# A nanobody against an AraC-like DNA-binding protein

## The covered surface

The binder covers a patch of helices and connecting loops in the C-terminal half of its target, an AraC-like DNA-binding protein. The patch mixes charged side chains with aromatic and aliphatic ones. The binder is a nanobody, a single antibody domain with three binding loops, CDR1 to CDR3.

Target sequence: MPSWSIYLTPSATERQLGLCCLGAGEKENSPAHTPERALGCHALVWVSEGRGHLLYGPDRVLHEVRAPAMLTLRAGVVHSHRPETRWRQAWTLFGGPATEALASLGHLDPDRPVCRYSDPRSVDRAFTRLLRVCTTHNAVQTAAALFDLIAQAAPPLSDEVTTQLADLACTPMSVRGYANELGLTVEELREAVRGVTGSTPHELILTTRLSKAKVLLAEEDLPVAAIARRVGYDDPAYFTRLFTARVGMSPTSFRQSGHTTEPVRQARPSR

Starting binder: QVQLQESGGGLVQPGGSLRLSCAASGTDIELSDMGWYRQAPGKERELVASIISLDEKFYAESVEGRFTISRDNVKNTLYLQMNSLKPEDTAMYYCRDFLEGSWGQGTQVTVSS

Folding the sequences together gives this model.
């Protein structure tokens, strides 16, 4: 595989996309350590073949690397590649204000600079797409490919629990009740939800109930009290206060604004 | 399995104060939406105050500035501090877990001279 690289200089307008690619490429490393350094931007390194270690952070902790693995190198953090065999890798350099939001939402975890994959196919496809589109000078497609790569790099097992919790969210239970229904402790449920959403099970339940309430308000003629019960509340006064606090308008106002202003030729949202 | 036990009610003169407590078991009040209702004789239950995630608080207009909802996550206990009590505050007061829908048994507050 020939080594290659591209370096990009985003315009001020392109940086306003929130996430921009600063460079990308492919290379093979011989089994030699790199000097300790810190980057001025973030990097993702997809190690598709090889093994070794990553020296990472101010405490210079050694993290095992066994391909297929993703290395997340945060801006300003000291690191050194420590291959014990030839590494085959793809890399991208990126920046933008969205990186802090992604970290807060459980992506680009600074405490997990090395992530392994039992099934690397989605990550490999996402990286391959990024490498292809970054040479086209299409900043929007390159930013979209970079967002997708970061999304695909997330650990896949945590999605199942959040999906299951969302499916149960409209049935009234305590968080302990939901955990029991899913065969988890409360702490296991907390960790699974935090890993995917960056938030709590309570917040996921709340936002799911409100999302389903919005659909019912937009698409059904049900009274607000009936909608409240369908999403897990038998007190319409409380539901109305909660909805207003979180959505910014009452359920009645939401129905009137969304229902009466929908263009005739728009398709209705999928159920 | 969720159990809510209210206490702290009683007889008080107008202008007085009471602090209601709601001890919870089977739920973590930190991970839930909690509130206080009251029911005066011959009337329907009405929401008085609630506290939801990130300690967002709501109060009915009739009690705004006089009542304060709070919680102690270590004791797993919800509170309602009631100041400047009026005869129209006379009611049975109930604690509620909104996420699961449970009610407590209630504690009586009577404001009379």

Every structure and outcome here is a computed prediction, and none has been tested by experiment. Numbering runs sequentially along each chain and follows no antibody scheme. Residues numbered up to 113 below belong to the binder, and all higher numbers belong to the target.

At the start, CDR1 meets target V175, R176, R190, H202 and Y238. CDR2 reaches Y238, R241 and R246, while CDR3 stretches from M173 and S174 across H202, I205 and R209 to D234 and Y238. Each variant is built on the running best, initially the starting binder, and compared with it.

## The loops around M173, S174 and the arginines

Q: Binder F58 in CDR2 rests on target R241, and E100 in CDR3 lies against M173 and S174. Are F58W and E100I together likely to make the binder stickier toward the target?

A: No, it is likely far less sticky, and both changes are dropped. The variant has no reliable predicted pose, so there are no new contacts to read. The larger ring or the branched, hydrophobic isoleucine could be a poor fit, but this pairing cannot tell us which.

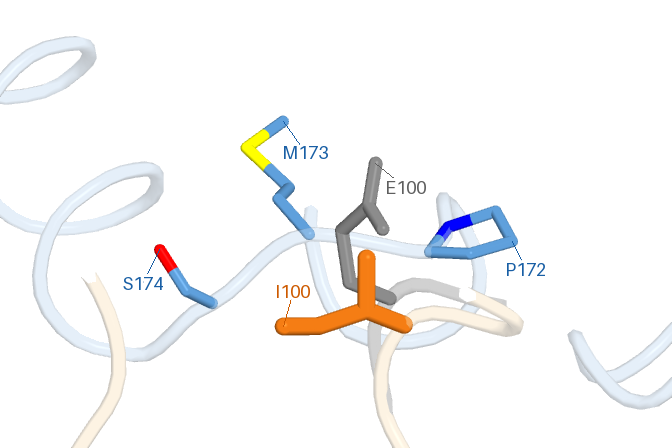
E100I beside target P172, M173 and S174, with the old side chain gray, the new one orange and target residues blue. These views use one predicted model apiece and draw its polar contacts as dashes; the text follows the consensus of the predictions, so the two can differ.

Q: T27 in CDR1 only grazes target S174 and R176. Is T27P an upgrade over the running best for binding?

A: No, it is predicted to be a steep downgrade, with no dependable pose. Threonine offers little direct contact to lose. Proline restricts the backbone and removes its amide hydrogen, so it may disturb the shape of CDR1.

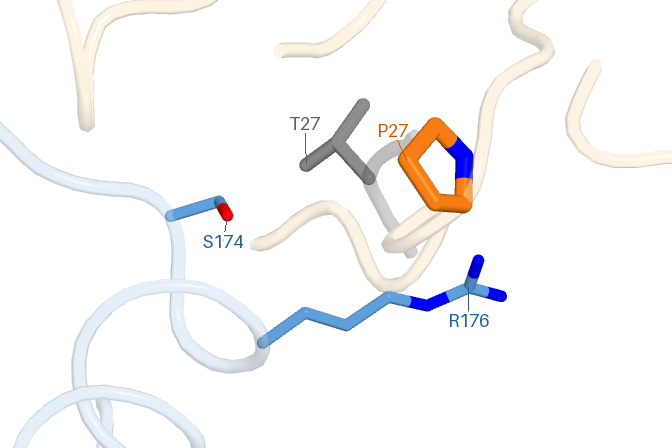
T27P near target S174 and R176, with the variant laid onto the earlier design's pose.

Q: E100 lies against target M173 and S174. How does the E100S variant stack up against the running best on binding?

A: It is predicted to come out ahead, and it becomes the running best. Serine touches the same residues, so no new partner explains the gain. Glutamate has no salt bridge here, and a small, neutral, polar side chain may sit more easily against this target loop.

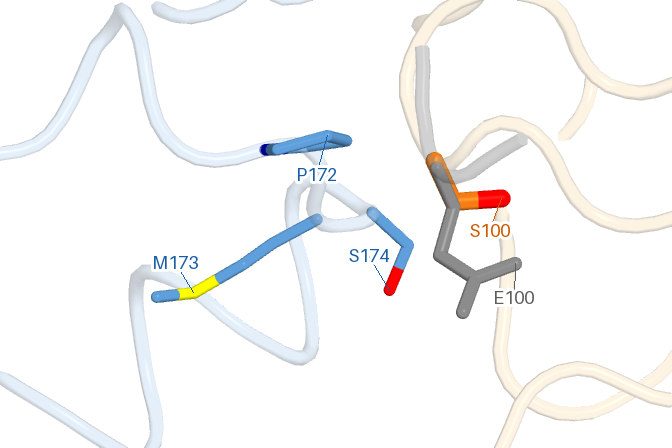
E100S beside target P172, M173 and S174.

Q: L31 in CDR1 leans on target V175 and R190, and F58 rests on R241. Is the variant with L31D and F58W an improvement over the running best for binding the target?

A: Yes, it is a predicted improvement, and both changes join E100S. D31 keeps the contact with V175 and forms a salt bridge with R190, which binder D28 now pairs with too. W58 still rests on R241.

An acid suits a neighbouring arginine, and tryptophan offers arginine a broad aromatic face, but neither change can be credited alone. Since W58 is tolerated here, suspicion for the earlier loss shifts toward E100I.

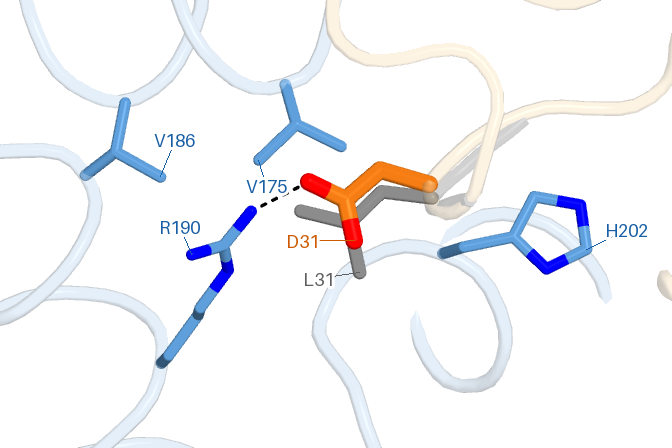
L31D among target V175, V186, R190 and H202.

## CDR1, from H202 to S174

Q: D33 in CDR1 hydrogen-bonds to target H202 and Y238. Following D33N, how does the binder compare with the running best in its binding to the target?

A: It is predicted to bind worse, so D33 stays. N33 keeps the bond to Y238 but loses H202, and a new contact between binder L99 and target Y178 does not compensate. Aspartate is charged and accepts hydrogen bonds at both oxygens, which probably helps it span these partners.

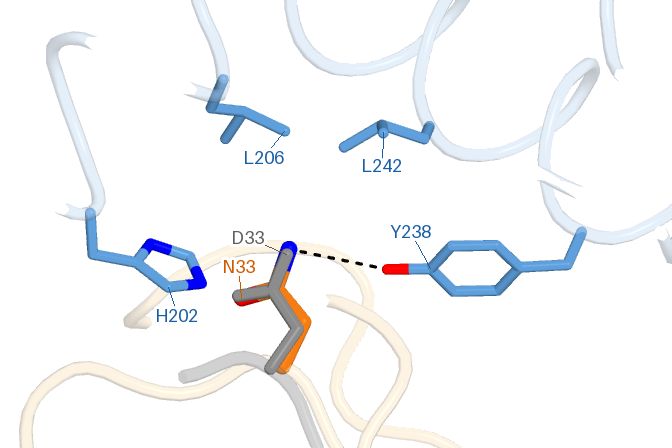
D33N among target H202, L206, Y238 and L242.

Q: G26 in CDR1 makes a backbone hydrogen bond to target S174. Is G26K likely to make the binder stickier toward the target?

A: No, it is likely less sticky. K26 merely brushes S174 and R176, and the loop's other contacts rearrange. D28 loses its salt bridge with R176, D31 leaves V175, and D33 loses H202. D31 gains a backbone hydrogen bond to H202 and L99 reaches Y178, yet the balance is unfavorable. Adding a side chain may deny CDR1 a shape that glycine allows.

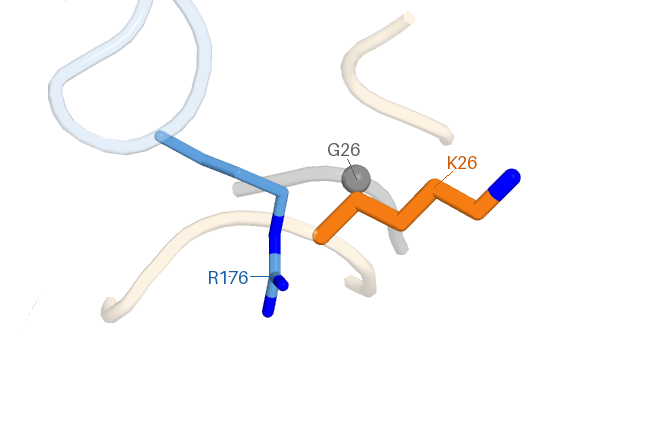
G26K near target R176.

Q: G26 remains in place, with its backbone bond to target S174. Is G26W an upgrade over the running best for binding?

A: No, it is a predicted downgrade. W26 hardly reaches R176, and once more D28 loses R176 and D31 loses V175. A charged and an aromatic replacement cause similar damage, which suggests that glycine's small size or flexibility is what matters.

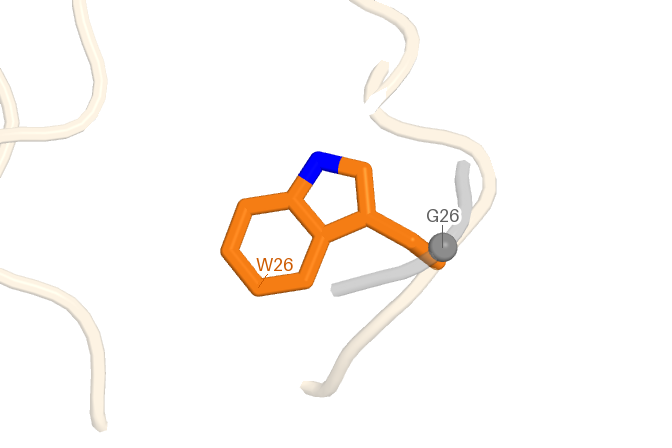
G26W, with the old binder laid onto the new pose and no target residue close enough to be drawn.

## Y238 and the neighbouring target loops

Q: F98 in CDR3 sits against target Y238. How does the F98L variant stack up against the running best on binding?

A: The prediction puts it ahead, and L98 is carried forward with D31, W58 and S100. Leucine still sits against Y238, while the backbone hydrogen bonds from G26 to S174 and from L99 to M173 disappear. The contacts do not explain the gain, though a smaller aliphatic side chain may fit the tyrosine more comfortably.

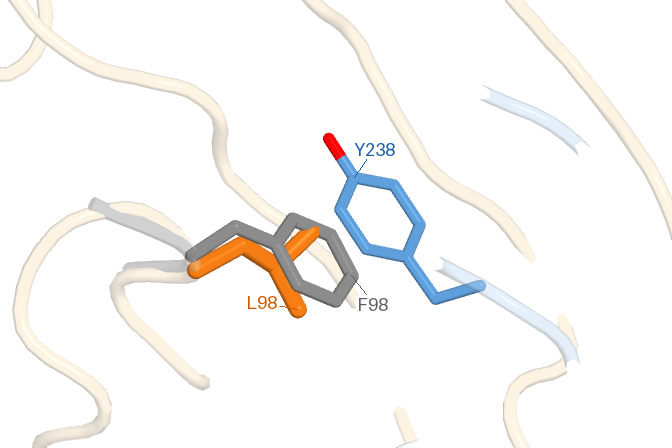
F98L against target Y238.

Q: With L98 in place, D33 still hydrogen-bonds to target H202 and Y238. Is the D33N variant now an improvement over the running best for binding the target?

A: No, it is predicted to be a step backward. This time N33 keeps H202 and loses Y238. In both backgrounds the amide gives up a partner, supporting the idea that it takes a carboxylate to hold them together.

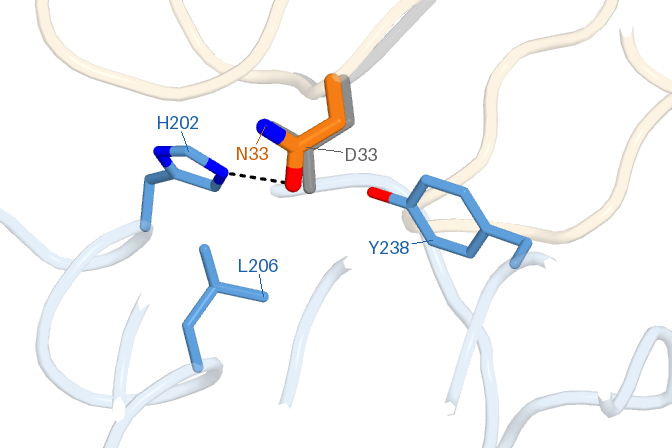
D33N among target H202, L206 and Y238.

Q: S100 lies against target M173 and S174. Following S100L, how does the binder compare with the running best in its binding to the target?

A: It is expected to bind worse, so serine stays. L100 touches M173 but no longer S174, while D33 gains packing against Y238. A nearby methionine might seem to invite a hydrophobic partner, but this spot appears to prefer something small and polar.

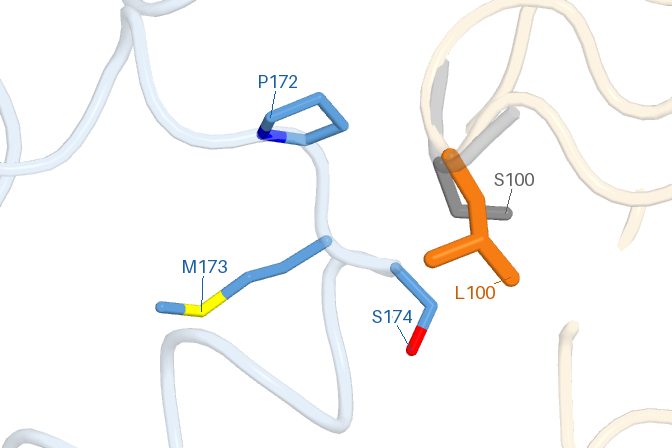
S100L beside target P172, M173 and S174.

Q: S53 in CDR2 now only skims target H202 and E203, and G101 in CDR3 has no steady target contact. Are S53T and G101Q together likely to make the binder stickier toward the target?

A: No, its stickiness is likely about unchanged, and neither change is kept. T53 just grazes R246. Q101 nestles against P172, G232 and Y233 and hydrogen-bonds to the backbone of G232 and D234, while G26 regains its bond to S174. These additions bring no net benefit, perhaps because ordering and burying a glutamine has a cost, or because the changes offset each other.

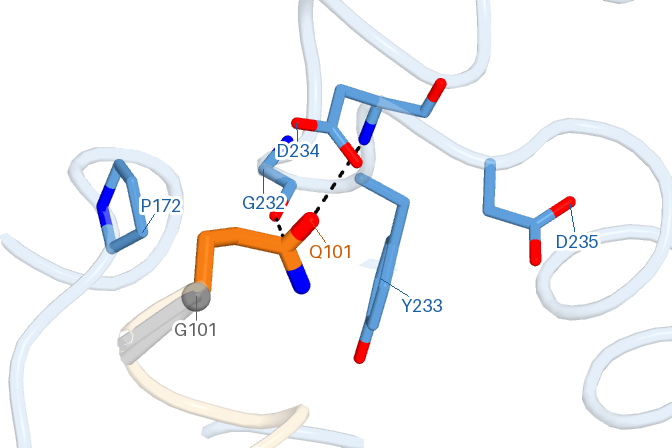
G101Q among target P172, G232, Y233, D234 and D235.

## The acids of CDR1

Q: E30 in CDR1 forms a salt bridge with target R190, and D33 bonds to H202 and Y238. Is E30I with D33N an upgrade over the running best for binding?

A: No, the pair is a predicted downgrade. I30 cannot form the salt bridge and scarcely meets R190, while N33 holds only H202. Because D33N is unfavorable by itself, the separate cost of E30I remains uncertain.

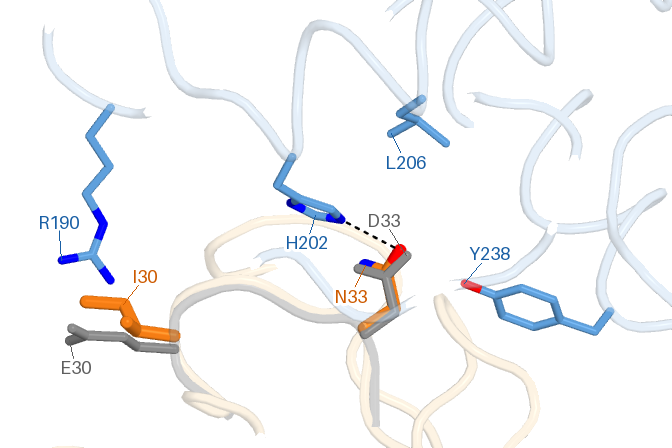
D33N and E30I with target R190, H202, L206 and Y238.

Q: D33 links target H202 and Y238 through hydrogen bonds. How does the D33R variant stack up against the running best on binding?

A: It is predicted to fall far behind, and no trustworthy pose emerges. Arginine reverses the charge, is much longer, and donates hydrogen bonds where aspartate accepts them. It probably cannot fit a site that disfavors even asparagine.

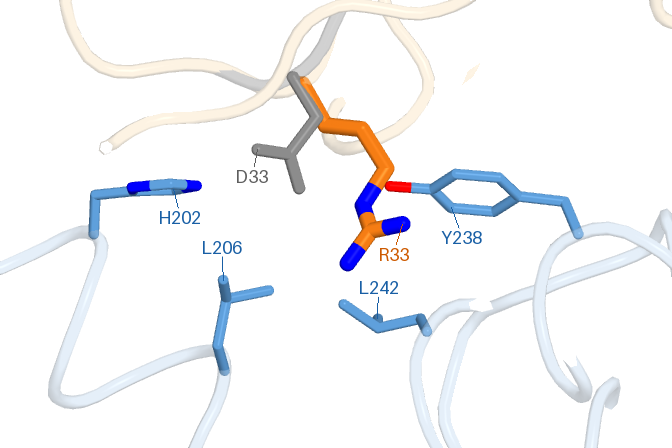
D33R near target H202, L206, Y238 and L242, with the variant laid onto the earlier design's pose.

## CDR3 and its surroundings

Q: I52 in CDR2 now makes only faint contact with target Y238, and S100 lies against M173 and S174. Is the variant with I52V and S100Y an improvement over the running best for binding the target?

A: No, it is a large step backward in predicted binding. V52 stays at the fringe of Y238, while Y100 lies on P172 and M173 and gives up S174. The bulky tyrosine is the likelier cause, given the result with leucine there, but I52V may contribute.

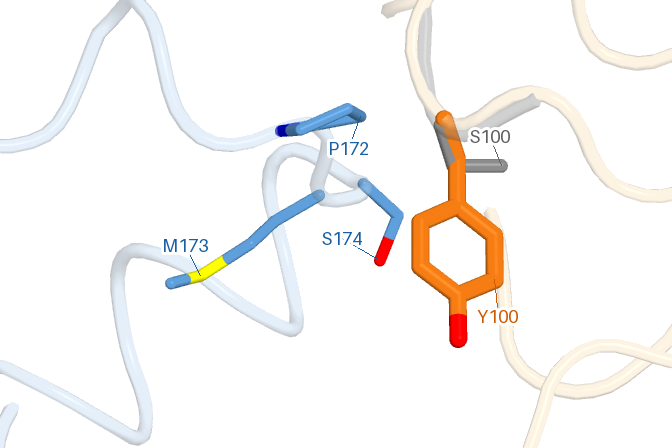
S100Y beside target P172, M173 and S174.

Q: L99 in CDR3 presses against target H202 and I205 and makes a backbone hydrogen bond to R209, while S100 touches M173 and S174. Following L99F and S100Y, how does the binder compare with the running best in its binding to the target?

A: It is predicted to bind much worse, and the pose moves. F99 keeps leucine's contacts and adds L206, while Y100 spreads over M173, S174, V175, Y178 and H202. D33 and I52 gain packing on Y238, and I52 also meets R241. However, D31 loses V175 and its salt bridge with R190, and D33 loses its bond to H202. The added bulk may lever CDR1 away from its partners, though the blame cannot be divided between the changes.

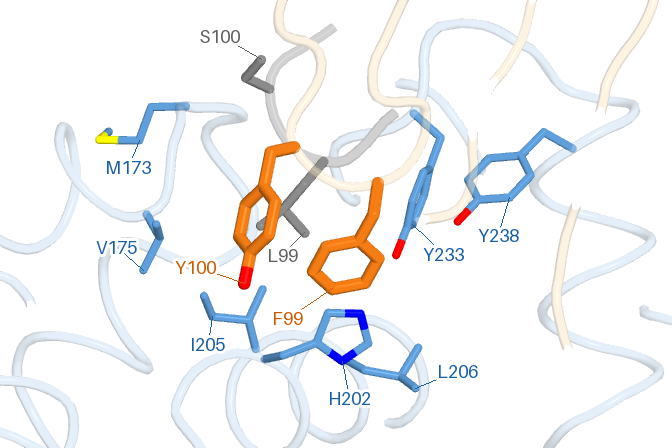
L99F and S100Y among target M173, V175, H202, I205, L206, Y233 and Y238.

Q: L98 sits against target Y238. Is L98I likely to make the binder stickier toward the target?

A: No, binding is likely about the same, so L98 stays. I98 touches Y233 as well as Y238, and D33 gains packing on Y238. Leucine and isoleucine match in size and are similarly hydrophobic, which may matter more here than where they branch.

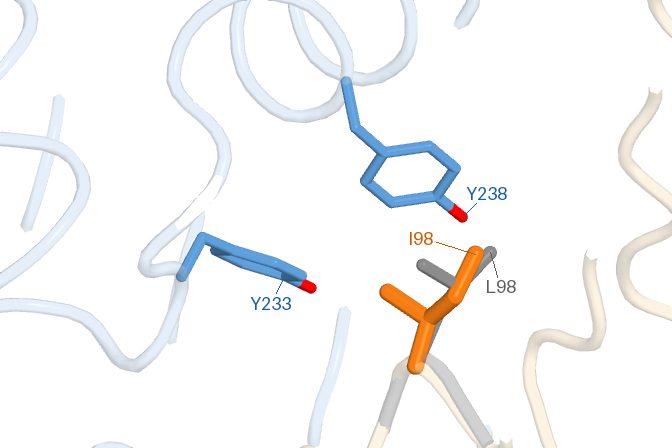
L98I beside target Y233 and Y238.

## The whole interface

The best design overall carries L31D, F58W, F98L and E100S. It is predicted to bind far better than the starting binder, and its interface is modelled with confidence.

Final binder: QVQLQESGGGLVQPGGSLRLSCAASGTDIEDSDMGWYRQAPGKERELVASIISLDEKWYAESVEGRFTISRDNVKNTLYLQMNSLKPEDTAMYYCRDLLSGSWGQGTQVTVSS

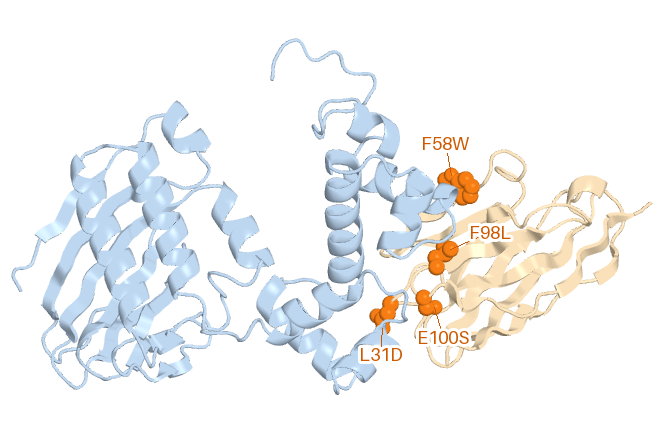
The whole final complex, with the target pale blue, the binder pale orange and side chains that differ from the start as orange spheres.

The predictions favor an acidic CDR1, with D28 facing target R176 and both E30 and D31 facing R190. The clearest preference is for aspartate at binder position 33, bridging H202 and Y238. In CDR3 they favor leucine or isoleucine at 98 against Y238, and a small polar serine at 100 beside M173 and S174. L99 covers H202 and I205, though it was never changed alone.

The aromatic W58 rests on R241, with its individual benefit unresolved. Binder Y37 with target D235, L47 with Y238, and R96 with D234 complete the modelled interface, and none of these was varied.

The predictions argue against lysine or tryptophan in place of G26, proline at 27, asparagine or arginine at 33, and bulky hydrophobic or aromatic side chains at 100. Extra contacts alone do not earn better predicted binding: this target appears to favor a CDR3 compact enough to leave the CDR1 acids with their partners.